# Varying a minibinder against tryptophan synthase

The target is bacterial tryptophan synthase.

Target sequence: MYRFEESAPFRAAALRHDIAPIFICPPNANDDLLREISSHGRGYTYLLSRAGVTGTESRAQLPLHHLVNTLREYRAAPPLQGFGISEPSQVRDALQAGAAGAISGSAIVKIIEQHQQQPAEMLARLGAFVSEMKAATRS

Starting binder: QINPNVELHPKIFEVFRKSGFSVDEALKNLEKAIKDMAIAGPDVKEAIEYQEKAAKATVDYLKNQLSQ

Computed backbone of the complex, before any changes:
């Protein structure tokens, strides 16, 4: 959620860079929502792994294959699996299910916050994490 | 619906600044962090290009805020 006044300068910047809204695909999306996401989304489709909760949640996920296959059938922008992506095995699982990749935002934020007193180590840890995660796309 | 990480990006910038990075270094580090959040497989040129544009838009937005 964002306040209208605070979001306007960002929306203007987004328009200057030709950015359309990213659509979020929840794990319980019905067919009507999947069609709407597919017809309006650009760039990539953000697949939620869990209902907006990050971290080590162990709740059962909806079948990722179903969402990916339906979005592909409807010619959606490439799906990236988001939320809770912090390890290479999760990237491999997303690709195996047919997603185009993953979003690891919260993991990167955690590294930055944990090392804010050691900026050289922070940058080294970010580089190592990203390298490890990208390597998972090749295996 | 808007990318759920959008509100986190200015907060990340502030953490970089508090860690001792200059404004220019913090903006550069932020741009790289946003790009690196997208871990793309082999056939995702569109997603990579979108994430690069998103990173630049965030930096542009922050530059405008800092000039005020």
């Amino acid at each position: 959620m964002y306040r209208f006044e605070e979001s306007a300068p960002f929306r203007a910047a987004a328009l200057r860079h030709d950015i359309a809204p990213i659509f979020i695909c929840p794990p319980n999306a019905n067919d009507d929502l999947l069609r709407e996401i597919s017809s309006h989304g650009r760039g990539y489709t953000y697949l939620l792994s869990r209902a907006g909760v990050t971290g080590t949640e162990s709740r059962a996920q909806l079948p990722l294959h179903h969402l990916v296959n339906t979005l592909r059938e409807y010619r959606a922008a490439p799906p990236l699996q988001g939320f809770g992506i912090s390890e290479p095995s999760q990237v491999r699982d997303a690709l195996q299910a047919g997603a185009a990749g993953a979003i690891s935002g919260s993991a990167i934020v955690k590294i930055i916050e944990q090392h804010q007193q050691q900026p050289a180590e922070m940058l080294a840890r970010l580089g190592a994490f990203v390298s490890e995660m990208k390597a998972a796309t090749r295996s | 619906q808007i990318n759920p990480n959008v509100e986190l990006h200015p907060k990340i910038f502030e953490v970089f600044r508090k860690s001792g990075f200059s404004v220019d270094e913090a903006l550069k580090n932020l741009e790289k962090a946003i790009k690196d959040m997208a871990i793309a497989g082999p056939d995702v040129k569109e997603a990579i290009e979108y994430q690069e544009k998103a990173a630049k838009a965030t930096v542009d937005y922050l530059k405008n805020q800092l000039s005020q």

All structures and binding effects here are computed predictions that experiments would need to confirm.

## Step 1: Leu8→Tyr and Lys53→Glu

Binder Leu8, in helix 1, grazes target Val109. Binder Lys53, in helix 3, forms a salt bridge with target Asp18 and rests against neighboring Ile19. Do these changes reduce binding?

Prediction: Yes, sharply, and the starting design remains the running best. The variant has no reliable bound structure. Glutamate may repel target Asp18, though the bulky tyrosine could also contribute.

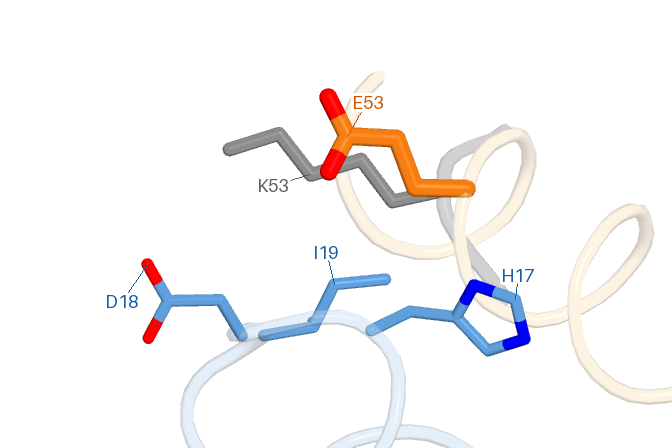
Lys53→Glu near target His17, Asp18 and Ile19, with the old side chain gray, the new one orange and the target blue. In every panel, a dashed line is a polar contact in that particular model; only those that persist from model to model count as bonds in the text.

## Step 2: Gln1→Asn and Asn64→Ile

The binder's N-terminal Gln1 hydrogen-bonds to the backbone of target Ile24, while its helix 3 residue Asn64 brushes target Arg16. Does this pair improve binding?

Prediction: No, modelled binding is far worse. The variant cannot be placed with confidence. The shorter asparagine might miss the hydrogen bond, but these modest contacts don't readily explain so large a drop.

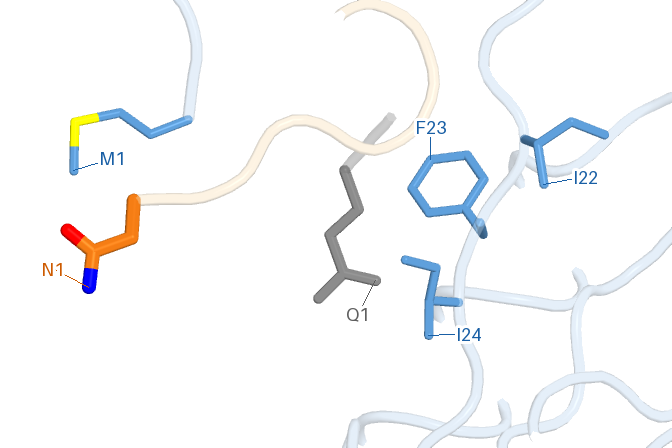
Gln1→Asn overlaid on the earlier pose, near target Ile22, Phe23 and Ile24.

## Step 3: Glu46→Ser and Tyr50→Leu

In binder helix 3, Glu46 hydrogen-bonds to the backbone of target Gly43. Binder Tyr50 nestles among target Ile19, Ile22, Arg42, Gly43 and Tyr44, and hydrogen-bonds to the target's Ala20 backbone. Is shrinking both harmful or helpful?

Prediction: Very harmful, apparently. No dependable complex emerges. Leucine lacks tyrosine's ring and hydroxyl, and serine lacks glutamate's reach, so either could be responsible.

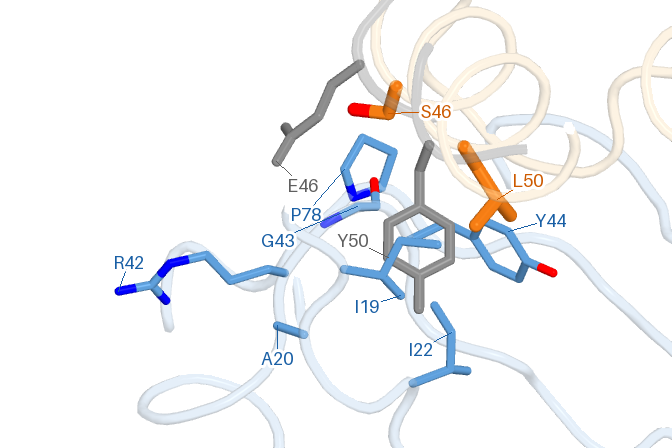
Glu46→Ser and Tyr50→Leu overlaid on the earlier pose, with target Ile19, Ala20, Gly43 and Tyr44.

## Step 4: Ala40→Val

Binder Ala40, in the loop between helices 2 and 3, only skims target Ala100, Gly101 and Thr137. Does valine here weaken binding?

Prediction: No, computed binding increases, making this the running best. Val40 reaches target Leu80. That hydrophobic contact, with a new one between binder Glu46 and target Pro78, seems to outweigh losses elsewhere, including binder Asp36's salt bridge to target Lys134.

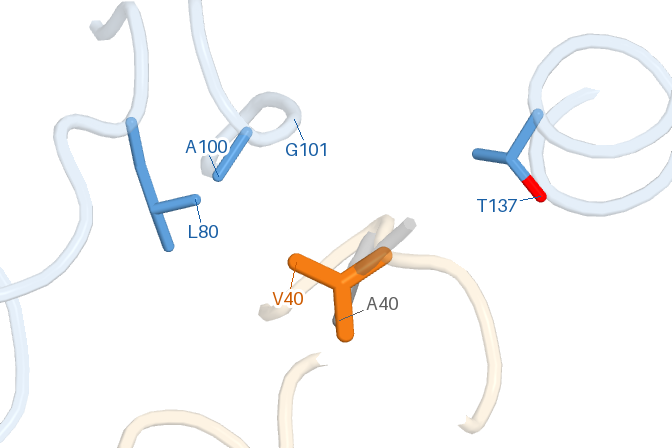
Ala40→Val with target Leu80, Ala100, Gly101 and Thr137.

## Step 5: Ile2→Asn and Ile39→Ser

Near the binder's N-terminus, Ile2 has no lasting target contact. Its loop residue Ile39 sits against target Val91, Met133 and Lys134 and forms a backbone hydrogen bond with target Ala102. Do polar replacements bind better?

Prediction: No, they are expected to bind far worse. The binding position becomes uncertain. Losing Ile39's hydrophobic bulk is the likelier cause, although this pair cannot isolate it.

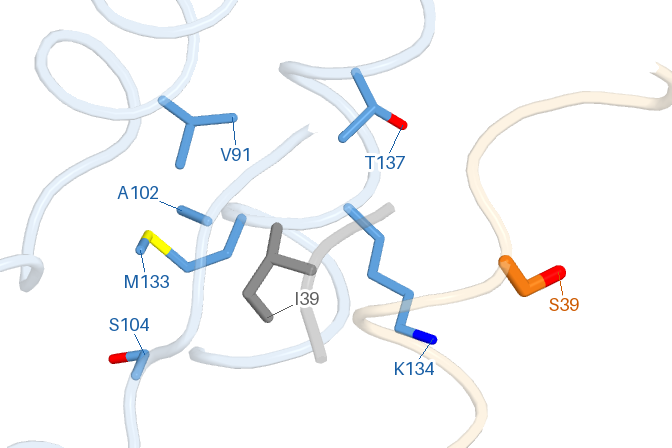
Ile39→Ser overlaid on the earlier pose, among target Val91, Ala102, Met133 and Lys134.

## Step 6: Phe21→Asn

Binder Phe21, in the loop after helix 1, lies against target Pro119 and Leu123. Does asparagine hurt or help?

Prediction: It appears to hurt. Asn21 keeps no regular contact with the target, probably because a small polar amide cannot cover this nonpolar patch as the ring does.

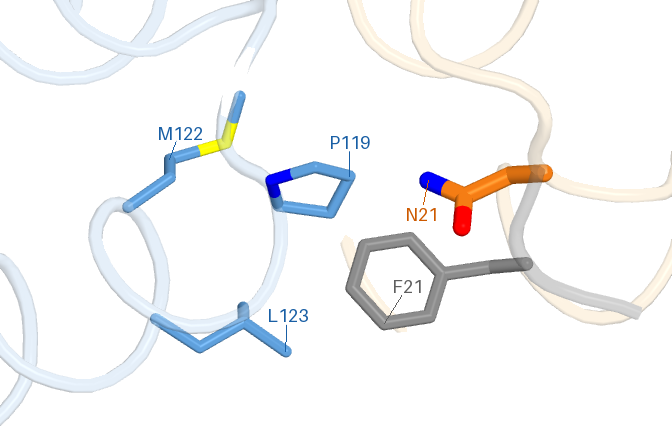
Phe21→Asn beside target Pro119, Met122 and Leu123.

## Step 7: Ile39→Glu

Binder Ile39, the loop residue facing target Val91, Met133 and Lys134, now changes alone. Does glutamate reduce binding?

Prediction: Yes, predicted binding falls steeply. No trustworthy bound arrangement remains. Even with target Lys134 nearby, burying a charge among nonpolar side chains is probably too costly, and the serine variant fits the same need for a hydrophobic residue.

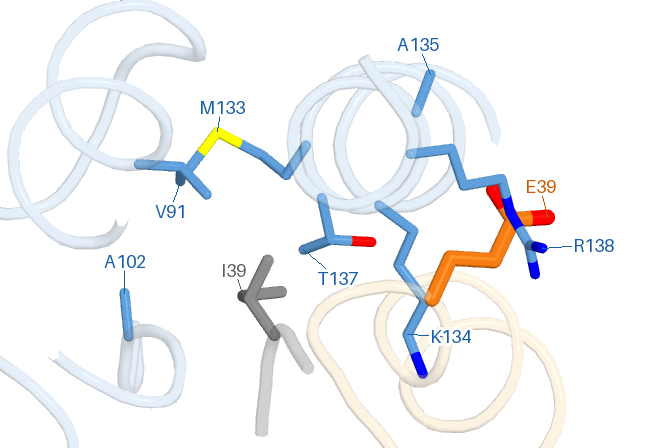
Ile39→Glu overlaid on the earlier pose, among target Val91, Met133 and Lys134.

## Step 8: Ile12→Ser and Ala57→Ile

Binder Ile12, in helix 1, contacts target Val109, and binder Ala57, in helix 3, meets target His17. Do these changes strengthen binding?

Prediction: No, modelled binding is much weaker. The complex is too uncertain to inspect. Serine may give up a hydrophobic contact, isoleucine may crowd the histidine, or both.

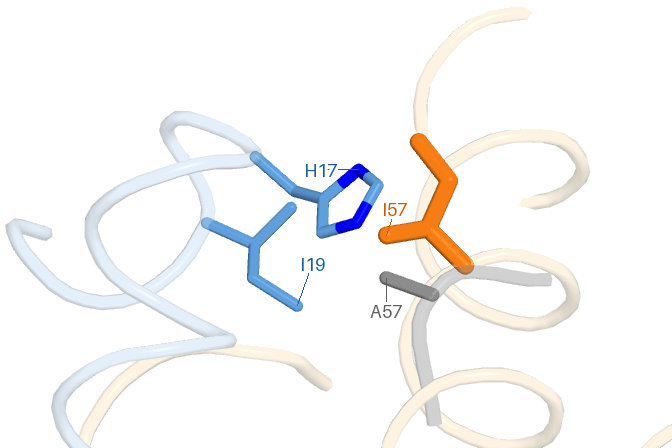
Ala57→Ile overlaid on the earlier pose, beside target His17 and Ile19.

## Step 9: Glu7→Thr and Met37→Ile

Binder Glu7, in helix 1, has no consistent target partner. Binder Met37, in helix 2, touches target Gly105 and Ile108 and shares a backbone hydrogen bond with target Ser104. Is this pair harmful or helpful?

Prediction: Strongly harmful, it seems. The variant lacks a convincing placement. Isoleucine branches close to the backbone and may not fit where flexible methionine does, though threonine could also unsettle helix 1.

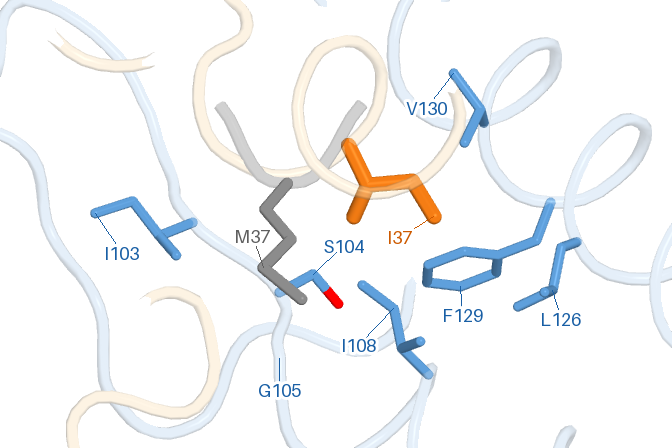
Met37→Ile with target Ser104, Gly105 and Ile108.

## Step 10: Ala57→Gly

Binder Ala57 rests on target His17 from helix 3. Does removing its methyl group reduce binding?

Prediction: Yes, computed binding drops. Gly57 loses the histidine contact and only grazes target Ile19. Glycine's flexibility may also destabilize the helix.

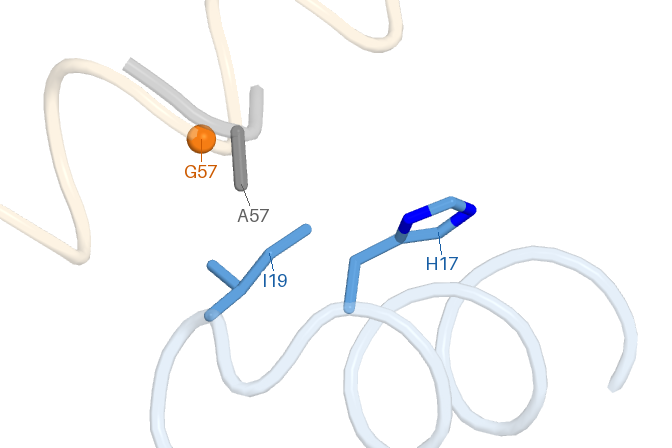
Ala57→Gly beside target His17 and Ile19.

## Step 11: Glu14→Tyr and Glu46→Tyr

Binder Glu14, in helix 1, makes no sustained target contact. Binder Glu46, in helix 3, touches target Gly43 and Pro78 and hydrogen-bonds to that glycine's backbone. Do tyrosines bind better?

Prediction: No, expected binding is far worse. No reliable complex shows why. A ring at binder position 46 might crowd the target's loops and break the hydrogen bond, but Tyr14 cannot be excluded.

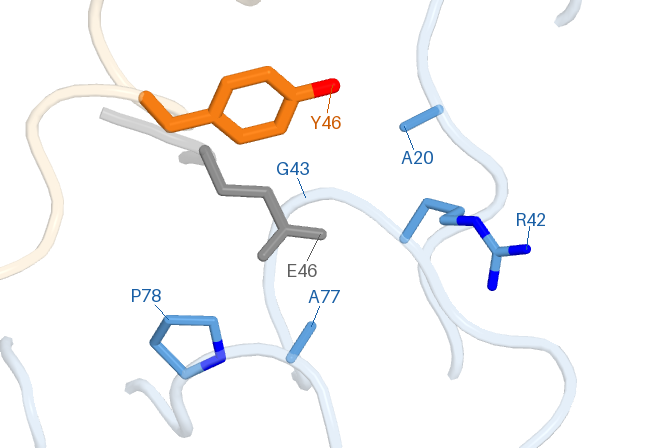
Glu46→Tyr near target Arg42, Gly43 and Pro78.

## Step 12: Ile2→Ser and Val6→Leu

Binder Ile2, in the opening loop, has no steady partner, while binder Val6, in helix 1, leans on target Phe10. Do these changes hurt or help?

Prediction: They appear to help, and both join Val40 in the running best. Leu6 touches target Phe4 as well as Phe10, and Ser2 brushes target Arg3 and Ile24. Leucine's longer reach toward the aromatic rings is a plausible reason, though serine may share the credit.

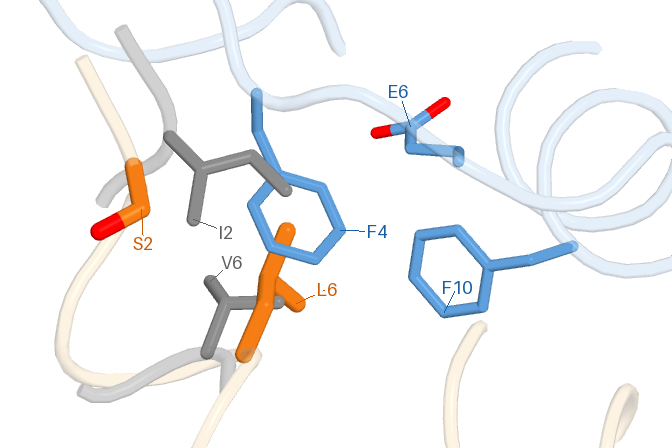
Ile2→Ser and Val6→Leu near target Phe4, Glu6 and Phe10, with the old binder overlaid on the new pose.

## Step 13: Ala38→Ile and Val40→Ser

In the loop after helix 2, binder Ala38 lightly contacts target Leu80, Ala102, Ile103 and Lys134, while binder Val40 presses on target Leu80. Does shifting the bulk reduce binding?

Prediction: Yes, modelled binding declines. Ile38 meets target Tyr44 and Leu80, but Ser40 loses that leucine and keeps only faint contacts, like the original alanine. The added bulk seemingly cannot replace valine's, or brings a cost of its own.

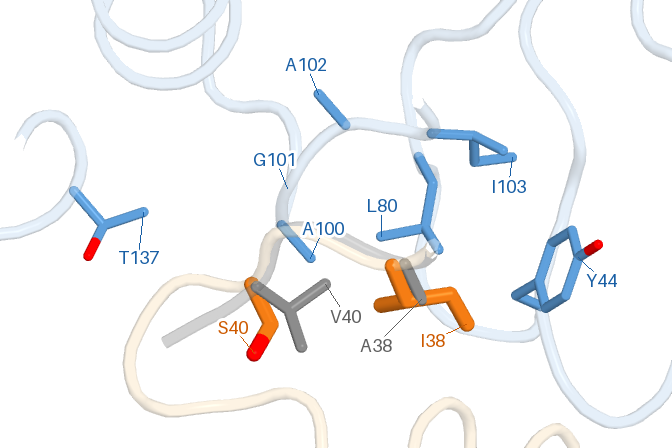
Ala38→Ile and Val40→Ser with target Tyr44, Leu80, Ala100 and Thr137.

## Step 14: Gly41→Pro

Binder Gly41, in the same loop, skims target Ala100 and Thr137. Does proline improve binding?

Prediction: No, computed binding stays about the same, so the running best keeps glycine. Pro41 settles against target Thr137. The loop seems to tolerate the rigid ring while gaining little from its contact.

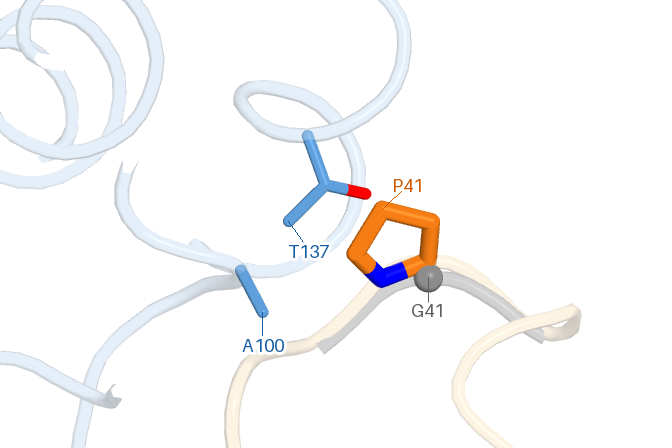
Gly41→Pro beside target Ala100 and Thr137.

## Step 15: Val15→Leu and Gly41→Pro

Binder Val15, in helix 1, contacts target Ile112 and Gln116, while the binder's loop residue Gly41 grazes target Ala100 and Thr137. Is this combination harmful or helpful?

Prediction: Helpful, apparently, and both changes enter the running best. Leu15 lies against target Ile112 and Glu113, and Pro41 meets target Thr137. Binder Ile12 and Phe16 gain contacts with target Ile112 and Leu126 respectively, though binder Ser19 loses its hydrogen bond to target Gln116 and binder Met37 leaves target Ile108. Since proline alone is neutral, leucine probably drives the gain by seating helix 1 more snugly, perhaps with proline's help.

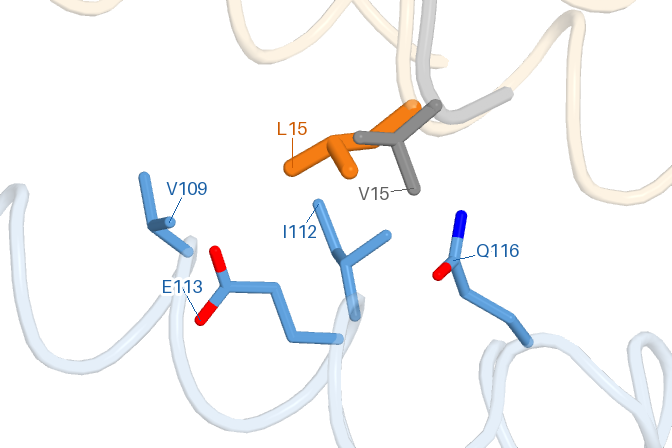
Val15→Leu with target Val109, Ile112, Glu113 and Gln116.

## Step 16: Pro4→Tyr and Val44→Phe

Binder Pro4, starting helix 1, rests on target Tyr46. Binder Val44, in the loop before helix 3, touches target Pro78 and Ala100. Do aromatic replacements reduce binding?

Prediction: Yes, expected binding falls, and neither is kept. Phe44 retains valine's contacts and adds target Leu80, but Tyr4 finds no stable partner, and binder Ile12, Met37 and Glu46 lose some packing. Those losses may outweigh the gain, with either change potentially responsible.

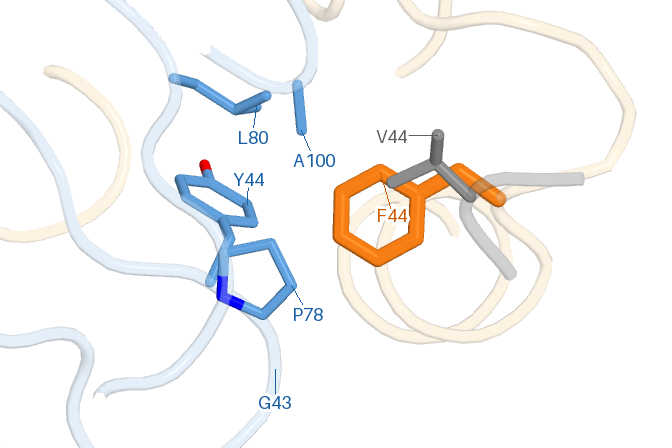
Val44→Phe near target Pro78, Leu80 and Ala100.

## The overall best design

The best design carries Ile2→Ser, Val6→Leu, Val15→Leu, Ala40→Val and Gly41→Pro. It is predicted to bind far better than the start, with a confidently modelled interface.

Final binder: QSNPNLELHPKIFELFRKSGFSVDEALKNLEKAIKDMAIVPPDVKEAIEYQEKAAKATVDYLKNQLSQ

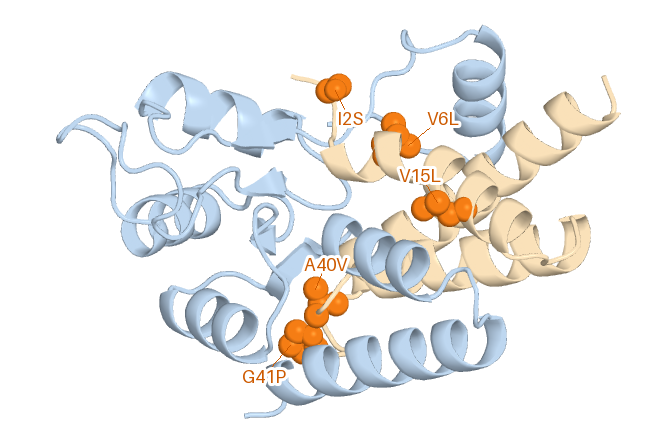
The final complex, with the target pale blue, the binder pale orange and side chains that differ from the start as orange spheres.

## What this target wants from a binder

The predictions favor hydrophobic side chains in the binder's loops: isoleucine at 39 against target Val91 and Met133, valine at 40 against target Leu80, and phenylalanine at 21 over target Pro119 and Leu123. Binder position 41 accepts glycine or proline. Along helix 1, they favor an aliphatic face of Leu6, Ile12 and Leu15 covering target Phe10, Val109 and Ile112, although that evidence comes from paired changes.

On binder helix 3, alanine is preferred to glycine at 57. Paired changes also suggest keeping binder Glu46 and Tyr50 for their hydrogen bonds to the target backbone, Lys53 opposite target Asp18, and the flexible Met37 in helix 2.

The predictions disfavor polar or charged replacements at the hydrophobic loop positions, above all 39. Extra bulk is no general remedy either, since every variant that introduces an aromatic ring is predicted to bind worse.